Biochemist: The target is a DNA-binding protein from Streptosporangiales, possibly a single domain of it.

Target sequence: MTFTSPDIPDHEGFAAPVLPTGESAPSAAAFTKTFVGYQAACSCGWTDRRRFPATPEGAKETEYRWWSRHAAPLIAAAPPGELVARSNLLCERITGLAAERPLAALALLSQVESWQRTLLDQAVAQARENGASWAQIGEAMGISKQSAHERFRAQVSS

Starting minibinder: PPFFLSEAERIAIARRRYRLFLEDVAEDADDDGGDDDERSPEFIQRRLRSFPPELQQYFPYLRAA

Here is the predicted structure of the unmutated complex.
Amino acid sequence: MTFTSPDIPDHEGFAAPVLPTGESAPSAAAFTKTFVGYQAACSCGWTDRRRFPATPEGAKETEYRWWSRHAAPLIAAAPPGELVARSNLLCERITGLAAERPLAALALLSQVESWQRTLLDQAVAQARENGASWAQIGEAMGISKQSAHERFRAQVSS
Amino acid sequence: PPFFLSEAERIAIARRRYRLFLEDVAEDADDDGGDDDERSPEFIQRRLRSFPPELQQYFPYLRAA
């Protein structure tokens, strides 16, 4: 059984069996006769640290963990597809501009750097106001918790 | 109807899930060392308010009880 959401189509959650050794099996397809629990896991490589009993109730809590600990933050961090597409097109167009009119590309990139910096600081401040942890901010940005904290701590501390 | 959860069962599920939420808060804060505002009641309330609406219903109810 897999857990899915159309909002994050590249993620398939599952209840990974936990072996007596404490290792978790990579999927239910590698069935063994003995397992002692479940652990939420995802096709993207994410695994929950929490483990639940090898019971129907434990499997339900494992599914809840995929939703609450993994899927919900991912959905909250997913940029609108339209904006992603426009961003990709902008990247392609600036690449072409740089080849044809490099000084114009530099001028545009200077403007982008300026307002991008401002928007990033604003988004981090708003995330902290909403109770997002540095771990969550780091996940959204593809950097470590420590990197996110160090990079932006002056906004929160002072 | 397919959903025959009693009030007591709903409360028990909500209580268990709130405990897990508090453990997640602690885990997220744990490795950073010096900046502990993520454990403060004010931060936890902000985090709870931003939780998806479907999940919030159990947390406010549990805290109110």
């Amino acid at each position: 059984m897999t857990f899915t959401s159309p909002d994050i189509p590249d993620h398939e959650g599952f209840a990974a069996p936990v072996l007596p050794t404490g290792e978790s099996a990579p999927s239910a397809a590698a069935f063994t006769k003995t397992f002692v629990g479940y652990q939420a896991a995802c096709s993207c490589g994410w695994t929950d640290r929490r483990r639940f009993p090898a019971t129907p109730e434990g499997a339900k809590e494992t599914e809840y963990r995929w939703w609450s600990r993994h899927a919900a933050p991912l959905i909250a961090a997913a940029p609108p597809g339209e904006l992603v597409a426009r961003s990709n097109l902008l990247c392609e167009r600036i690449t072409g501009l740089a080849a044809e009119r490099p000084l114009a590309a530099l001028a545009l990139l200077s403007q982008v750097e300026s307002w991008q910096r401002t928007l990033l600081d604003q988004a981090v401040a708003q995330a902290r106001e909403n109770g997002a942890s540095w771990a969550q901010i780091g996940e959204a940005m593809g950097i470590s918790k420590q990197s996110a904290h160090e990079r932006f701590r002056a906004q929160v501390s002072s | 109807p397919p959903f025959f959860l009693s009030e007591a069962e709903r409360i028990a599920i909500a209580r268990r899930r709130y405990r897990l939420f508090l453990e997640d808060v602690a885990e997220d804060a744990d490795d950073d060392g010096g900046d502990d505002d993520e454990r403060s009641p004010e931060f936890i309330q902000r985090r709870l308010r931003s939780f998806p609406p479907e999940l919030q219903q159990y947390f406010p109810y549990l805290r109110a009880a």

The structures and binding effects discussed here are all predicted from modelled interfaces, not measured.

Binder Glu27, in helix 1, lies against target Arg49 and forms salt bridges with Arg49 and Arg69. Does E27L give the target a stronger partner than the starting design, our reference?

Structural biologist: No, a weaker one is predicted. Leucine still touches Arg49 but cannot pair with either arginine. Salt bridges gained elsewhere apparently do not make up for the missing charge.

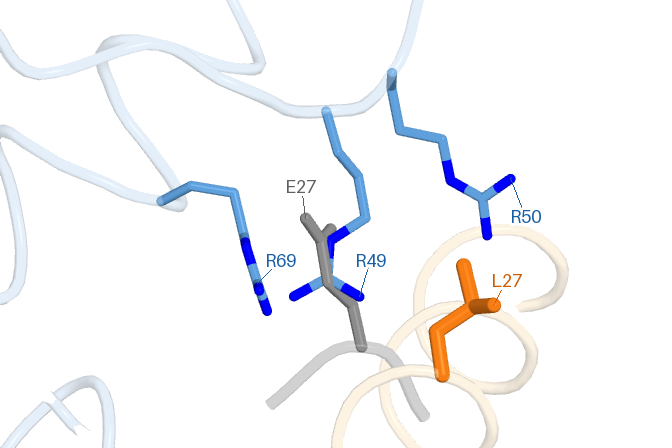
E27L near target Arg49, Arg50 and Arg69, with the old side chain gray, the new one orange and target residues blue. The close-ups each come from a single predicted structure, whose polar contacts are dashed; the description keeps to bonds found in a majority of the models.

Biochemist: Binder Arg46, in helix 2, rests on target Glu129 and hydrogen-bonds to the backbone of Arg128 and Glu129. Any binding benefit from R46V?

Structural biologist: None, it is a predicted liability. Valine contacts target Asn130 and Gly131 instead. Short and nonpolar, it cannot supply those hydrogen bonds, which probably explains the loss.

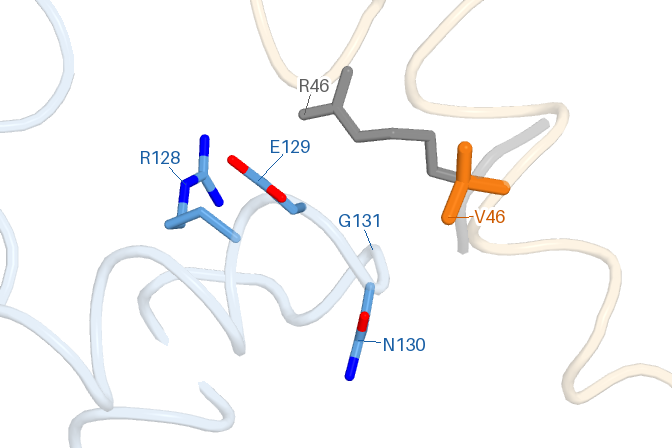
R46V beside target Arg128, Glu129, Asn130 and Gly131.

Biochemist: Binder Asp28, in helix 1, pairs with target Arg69, sits against Ser133 and Ala135, and has a backbone-mediated hydrogen bond with Lys145. Is binding preserved, improved or reduced following D28R?

Structural biologist: Greatly reduced in the prediction, and the candidate has no reliable placement on the target. A long, positive side chain facing Arg69 would plausibly bring both repulsion and crowding.

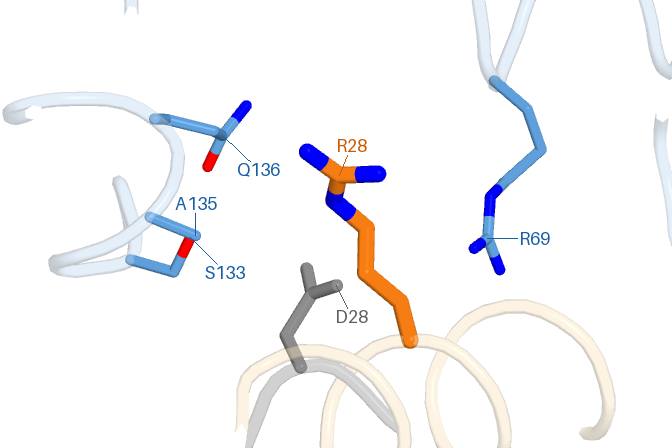
D28R with target Arg69, Ser133, Ala135 and Gln136.

Biochemist: Binder Phe43, in helix 2, covers target Arg128, Gly131 and Ala132. Does F43L make a stronger partner?

Structural biologist: No, a weaker one, as modelled. Leucine retains only Gly131, and binder Glu27 and Asp28 lose contacts too, despite some gains elsewhere. The broad, flat ring probably covers this patch better than a smaller, branched side chain can.

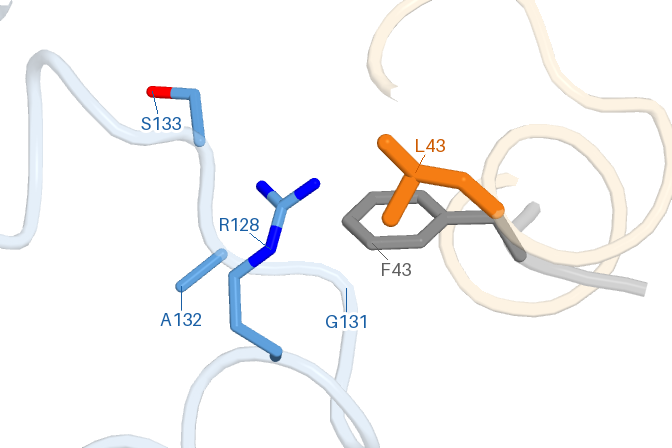
F43L against target Arg128, Gly131, Ala132 and Ser133.

Biochemist: Binder Phe51 is in a loop, with no consistent target contact. Any benefit from F51Y?

Structural biologist: No predicted benefit, no harm. Tyrosine makes no lasting contact either, so its added hydroxyl seems to find no partner. We keep phenylalanine.

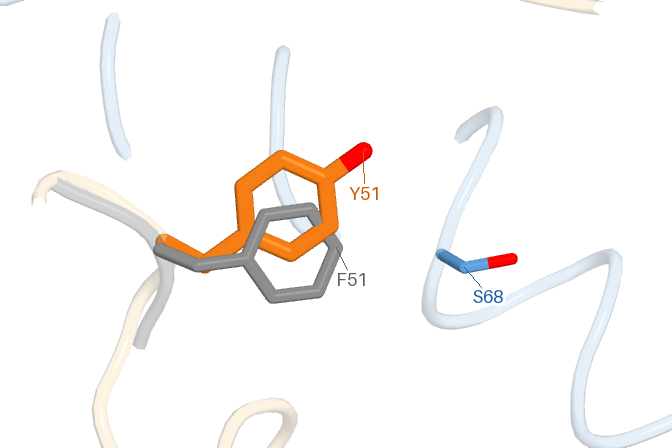
F51Y in the vicinity of target Ser68.

Biochemist: Back to binder Asp28, with its salt bridge to target Arg69 and contacts with Ser133, Ala135 and Lys145. Is binding preserved, improved or reduced following D28A?

Structural biologist: Predicted binding is sharply reduced, again without a trustworthy pose. Alanine adds neither bulk nor positive charge, so losing the carboxylate appears damaging in itself.

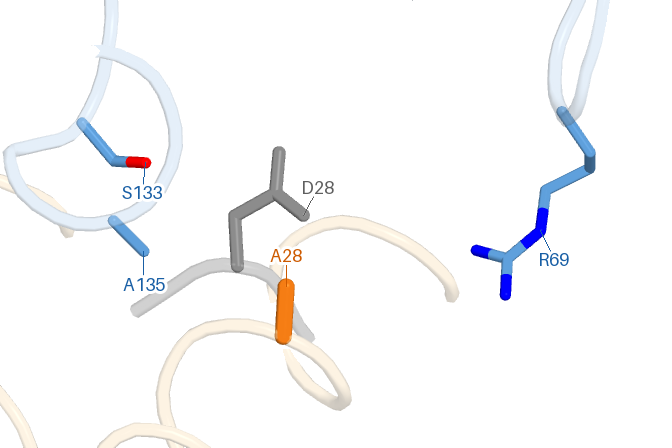
D28A with target Arg69, Ser133 and Ala135.

Biochemist: Binder Asp32, in the loop after helix 1, has no persistent contact with the target. Does D32E give a stronger partner?

Structural biologist: Yes, a stronger one is predicted. Glutamate reaches target Gln146, and neighboring binder Gly33 gains a backbone hydrogen bond with target His149, although binder Glu27 no longer rests on target Arg49. The extra methylene probably lets the loop settle against this helix while keeping its charge. This candidate becomes the reference.

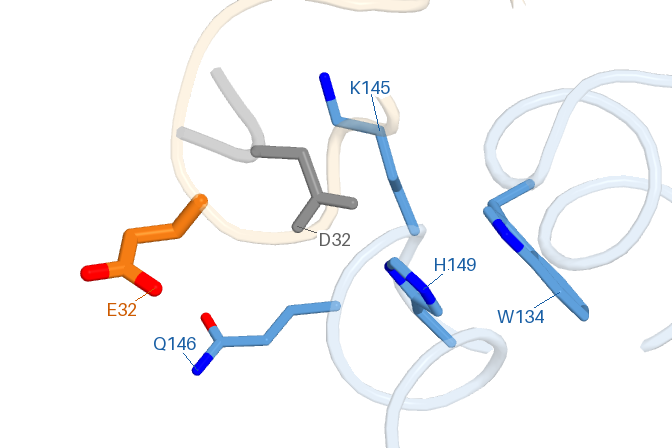
D32E near target Trp134, Lys145, Gln146 and His149.

Biochemist: Binder Arg17, in helix 1, forms a salt bridge with target Glu61 and leans on Tyr64. Any benefit from R17F?

Structural biologist: Neither benefit nor harm is expected. The ring lies against target Lys60 and Tyr64, and that packing may roughly repay the lost salt bridge. The reference stays as it is.

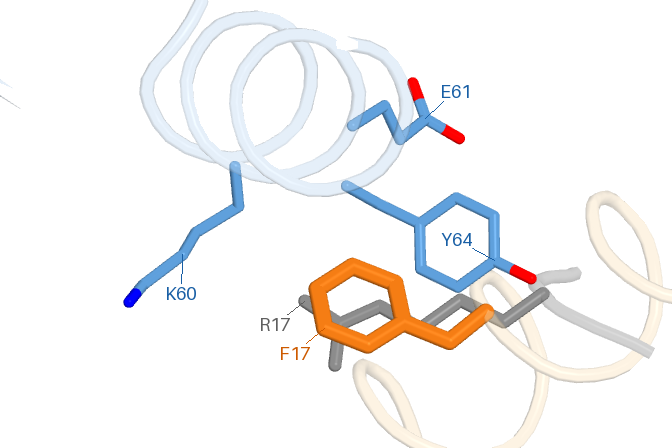
R17F among target Lys60, Glu61 and Tyr64.

Biochemist: Starting from that same Arg17, touching target Glu61 and Tyr64, is binding preserved, improved or reduced following R17Y?

Structural biologist: Improved, by the prediction. Tyrosine also lies against Lys60 and Tyr64. Binder Phe51 now meets target Tyr64 and binder Pro52 meets target Trp67, while some other contacts lapse. Since phenylalanine was neutral, the hydroxyl probably matters, perhaps by giving the ring a polar tip suited to this charged surface. The reference is now R17Y/D32E.

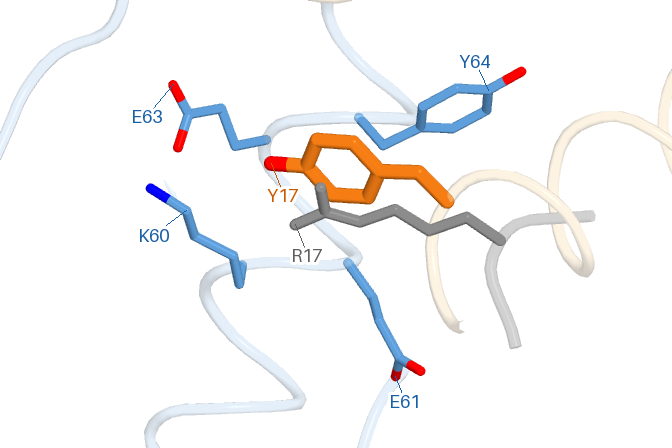
R17Y among target Lys60, Glu61, Glu63 and Tyr64.

Biochemist: Binder Asp31, in the loop, only grazes target Lys145. Does D31Y make a stronger partner?

Structural biologist: No, an equivalent one, as computed. Tyrosine rests on target Lys145 and Gln146 and hydrogen-bonds to His149, but binder Asp30, Glu32 and Gly34 lose contacts with that same helix. It looks like an even trade, and Asp31 stays.

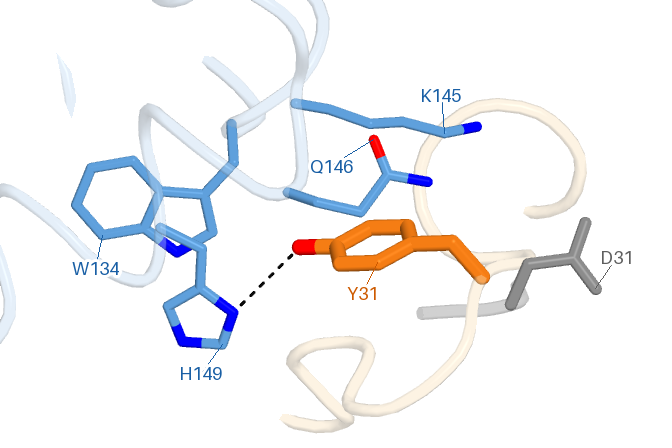
D31Y beside target Trp134, Lys145, Gln146 and His149.

Biochemist: In this reference, binder Asp28 hydrogen-bonds to target Ser133 as well as engaging Arg69, Ala135 and Lys145. Any benefit from D28Q?

Structural biologist: None, it is a severe predicted liability. Glutamine merely brushes Ser133 and Lys145, the salt bridge is gone, and the adjoining loop loses backbone hydrogen bonds. Polarity alone seems insufficient. Taken with arginine and alanine, this suggests the site needs a compact negative group.

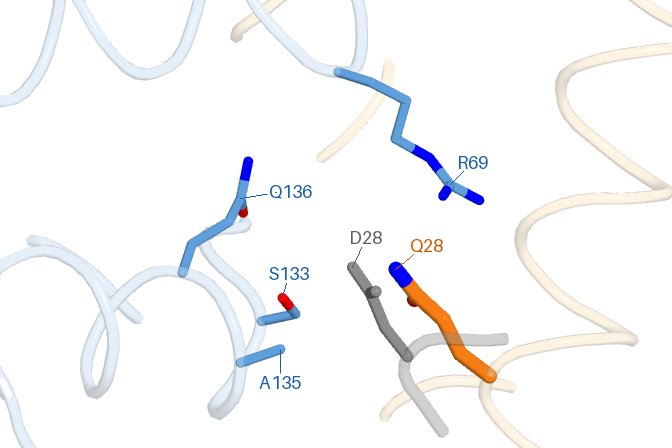
D28Q with target Arg69, Ser133, Ala135 and Gln136.

Biochemist: Binder Glu23, in helix 1, makes a salt bridge with target Arg50. Is binding preserved, improved or reduced following E23Y?

Structural biologist: Heavily reduced in the model, with no dependable binding arrangement. The likely cause is the lost charge pairing, though the bulky ring could contribute.

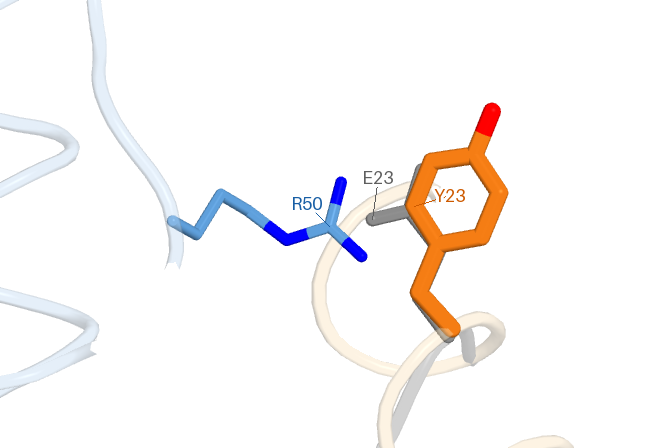
E23Y next to target Arg50.

Biochemist: Binder Glu32 lies against target Gln146 and shares a backbone hydrogen bond with it. Does E32A give a stronger partner?

Structural biologist: No, the prediction is for a weaker one. Ala32 makes a backbone hydrogen bond with target His149 instead, the loop's contacts shuffle, and binder Asp24 and Glu27 lose contacts with target Arg69. Both aspartate and alanine do worse than glutamate here, which points to side-chain reach.

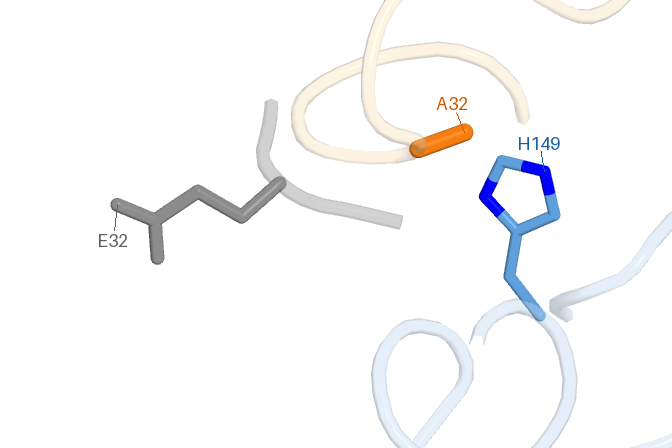
E32A near target His149, with the old binder superimposed on the new pose.

Biochemist: Returning to binder Glu23 and its salt bridge with target Arg50, any benefit from E23D?

Structural biologist: No benefit and no harm predicted. The shorter aspartate still pairs with Arg50. Set beside the tyrosine result, that suggests charge matters more than exact length. Glu23 is retained.

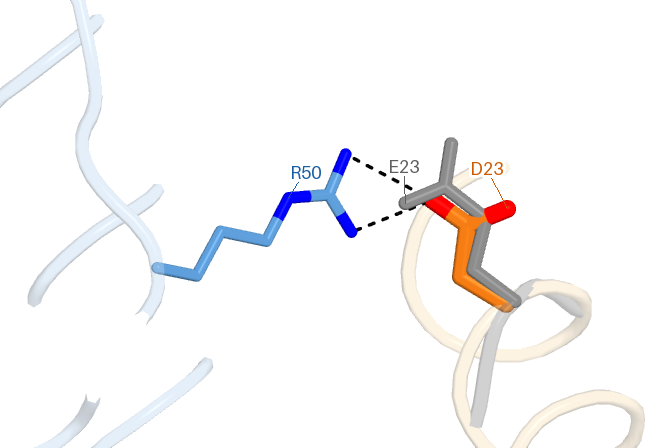
E23D next to target Arg50.

Biochemist: Binder Phe51 has been resting on target Tyr64 since R17Y came in. Is binding preserved, improved or reduced following F51L?

Structural biologist: Predicted binding is improved. Yet leucine hardly reaches Tyr64, and binder Asp24 loses a hydrogen bond to that same residue, so the contacts do not explain the gain. The reference becomes R17Y/D32E/F51L.

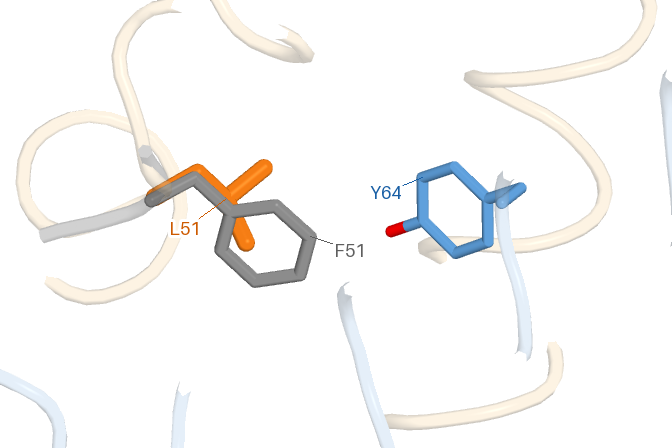
F51L near target Tyr64.

Biochemist: Binder Asp24, in helix 1, sits against target Arg69, forms salt bridges with Arg65 and Arg69, and hydrogen-bonds to Ser68. Does D24W make a stronger partner?

Structural biologist: No, a far weaker one is expected, and its position on the target is uncertain. Tryptophan puts a large, neutral ring where a small acid was nested among arginines. Lost charge and crowding could both be responsible.

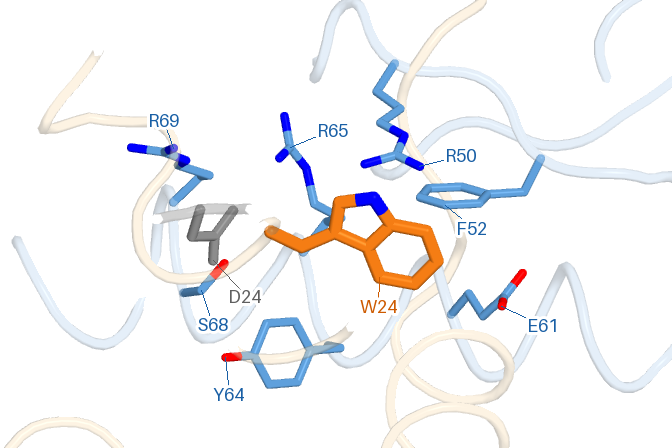
D24W laid onto the earlier design's pose, with target Arg50, Phe52, Glu61, Tyr64, Arg65, Ser68 and Arg69.

Biochemist: In the present reference, binder Asp31 makes no regular target contact. Any benefit from D31Y in this background?

Structural biologist: Again, no predicted benefit or harm. Tyrosine lies along target Lys145, Gln146 and His149 and hydrogen-bonds to the histidine, while binder Glu32 and Gly34 give up contacts. Neighboring loop residues seem to compete for the same surface, so we keep Asp31.

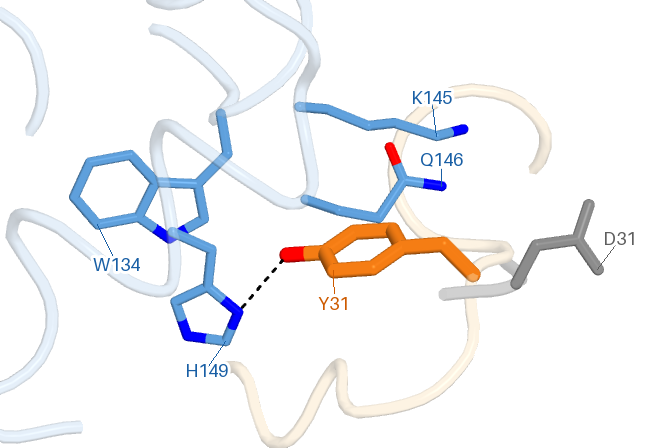
D31Y beside target Trp134, Lys145, Gln146 and His149.

Biochemist: Binder Glu38, in the loop before helix 2, touches target Arg128 and Ser133, pairs with Arg128 and hydrogen-bonds to the backbone of Trp134. Is binding preserved, improved or reduced following E38H?

Structural biologist: Greatly reduced, as modelled. Histidine holds no stable contact. Binder Glu32 takes over the pairing with target Arg128, and binder Asp28 loses contacts with target Ser133, Ala135 and Lys145. The glutamate probably anchors the loop in a way that a mostly neutral ring cannot.

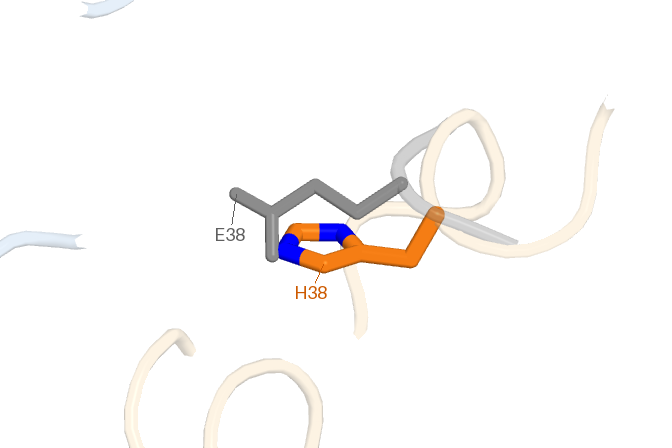
E38H with the old binder superimposed on the new pose, where no target residue is near enough to be drawn.

Biochemist: Which design comes out best overall?

Structural biologist: R17Y/D32E/F51L. It is predicted to bind far better than the starting design, and its interface is modelled with confidence.

Final sequence: PPFFLSEAERIAIARRYYRLFLEDVAEDADDEGGDDDERSPEFIQRRLRSLPPELQQYFPYLRAA

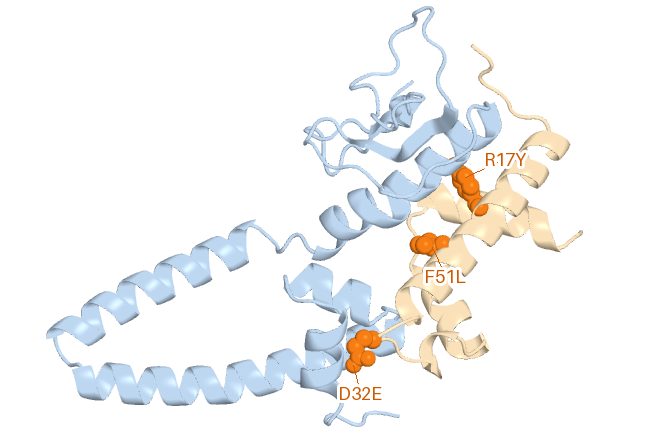
The whole final complex, with the target pale blue, the binder pale orange and side chains that differ from the start shown as orange spheres.

Biochemist: So what does this target want from a binder?

Structural biologist: Above all, the predictions favor acids facing its arginines. Along binder helix 1, Glu23 meets target Arg50, Asp24 and Glu27 meet Arg65 and Arg69, and Asp28 meets Arg69. From the binder's loop, Glu38 holds target Arg128. Position 23 accepts either acid, whereas nothing tried substitutes for aspartate at 28.

Around that charged core, they favor tyrosine at binder position 17, which in the final model lies against target Lys60 and Tyr64 and hydrogen-bonds to the Lys60 backbone. Glutamate at 32 supplies the reach to target Gln146. In binder helix 2, the Phe43 ring and the long, hydrogen-bonding Arg46 suit the target's stretch from Arg128 to Ala132. Leucine is preferred at binder position 51, for reasons that remain unclear.

The predictions argue against neutralizing or reversing the core acids, putting bulky rings in their place, or shrinking binder residues 32, 43 and 46. They also give little reason to add contacts that displace a neighbor's, as tyrosine does at binder position 31.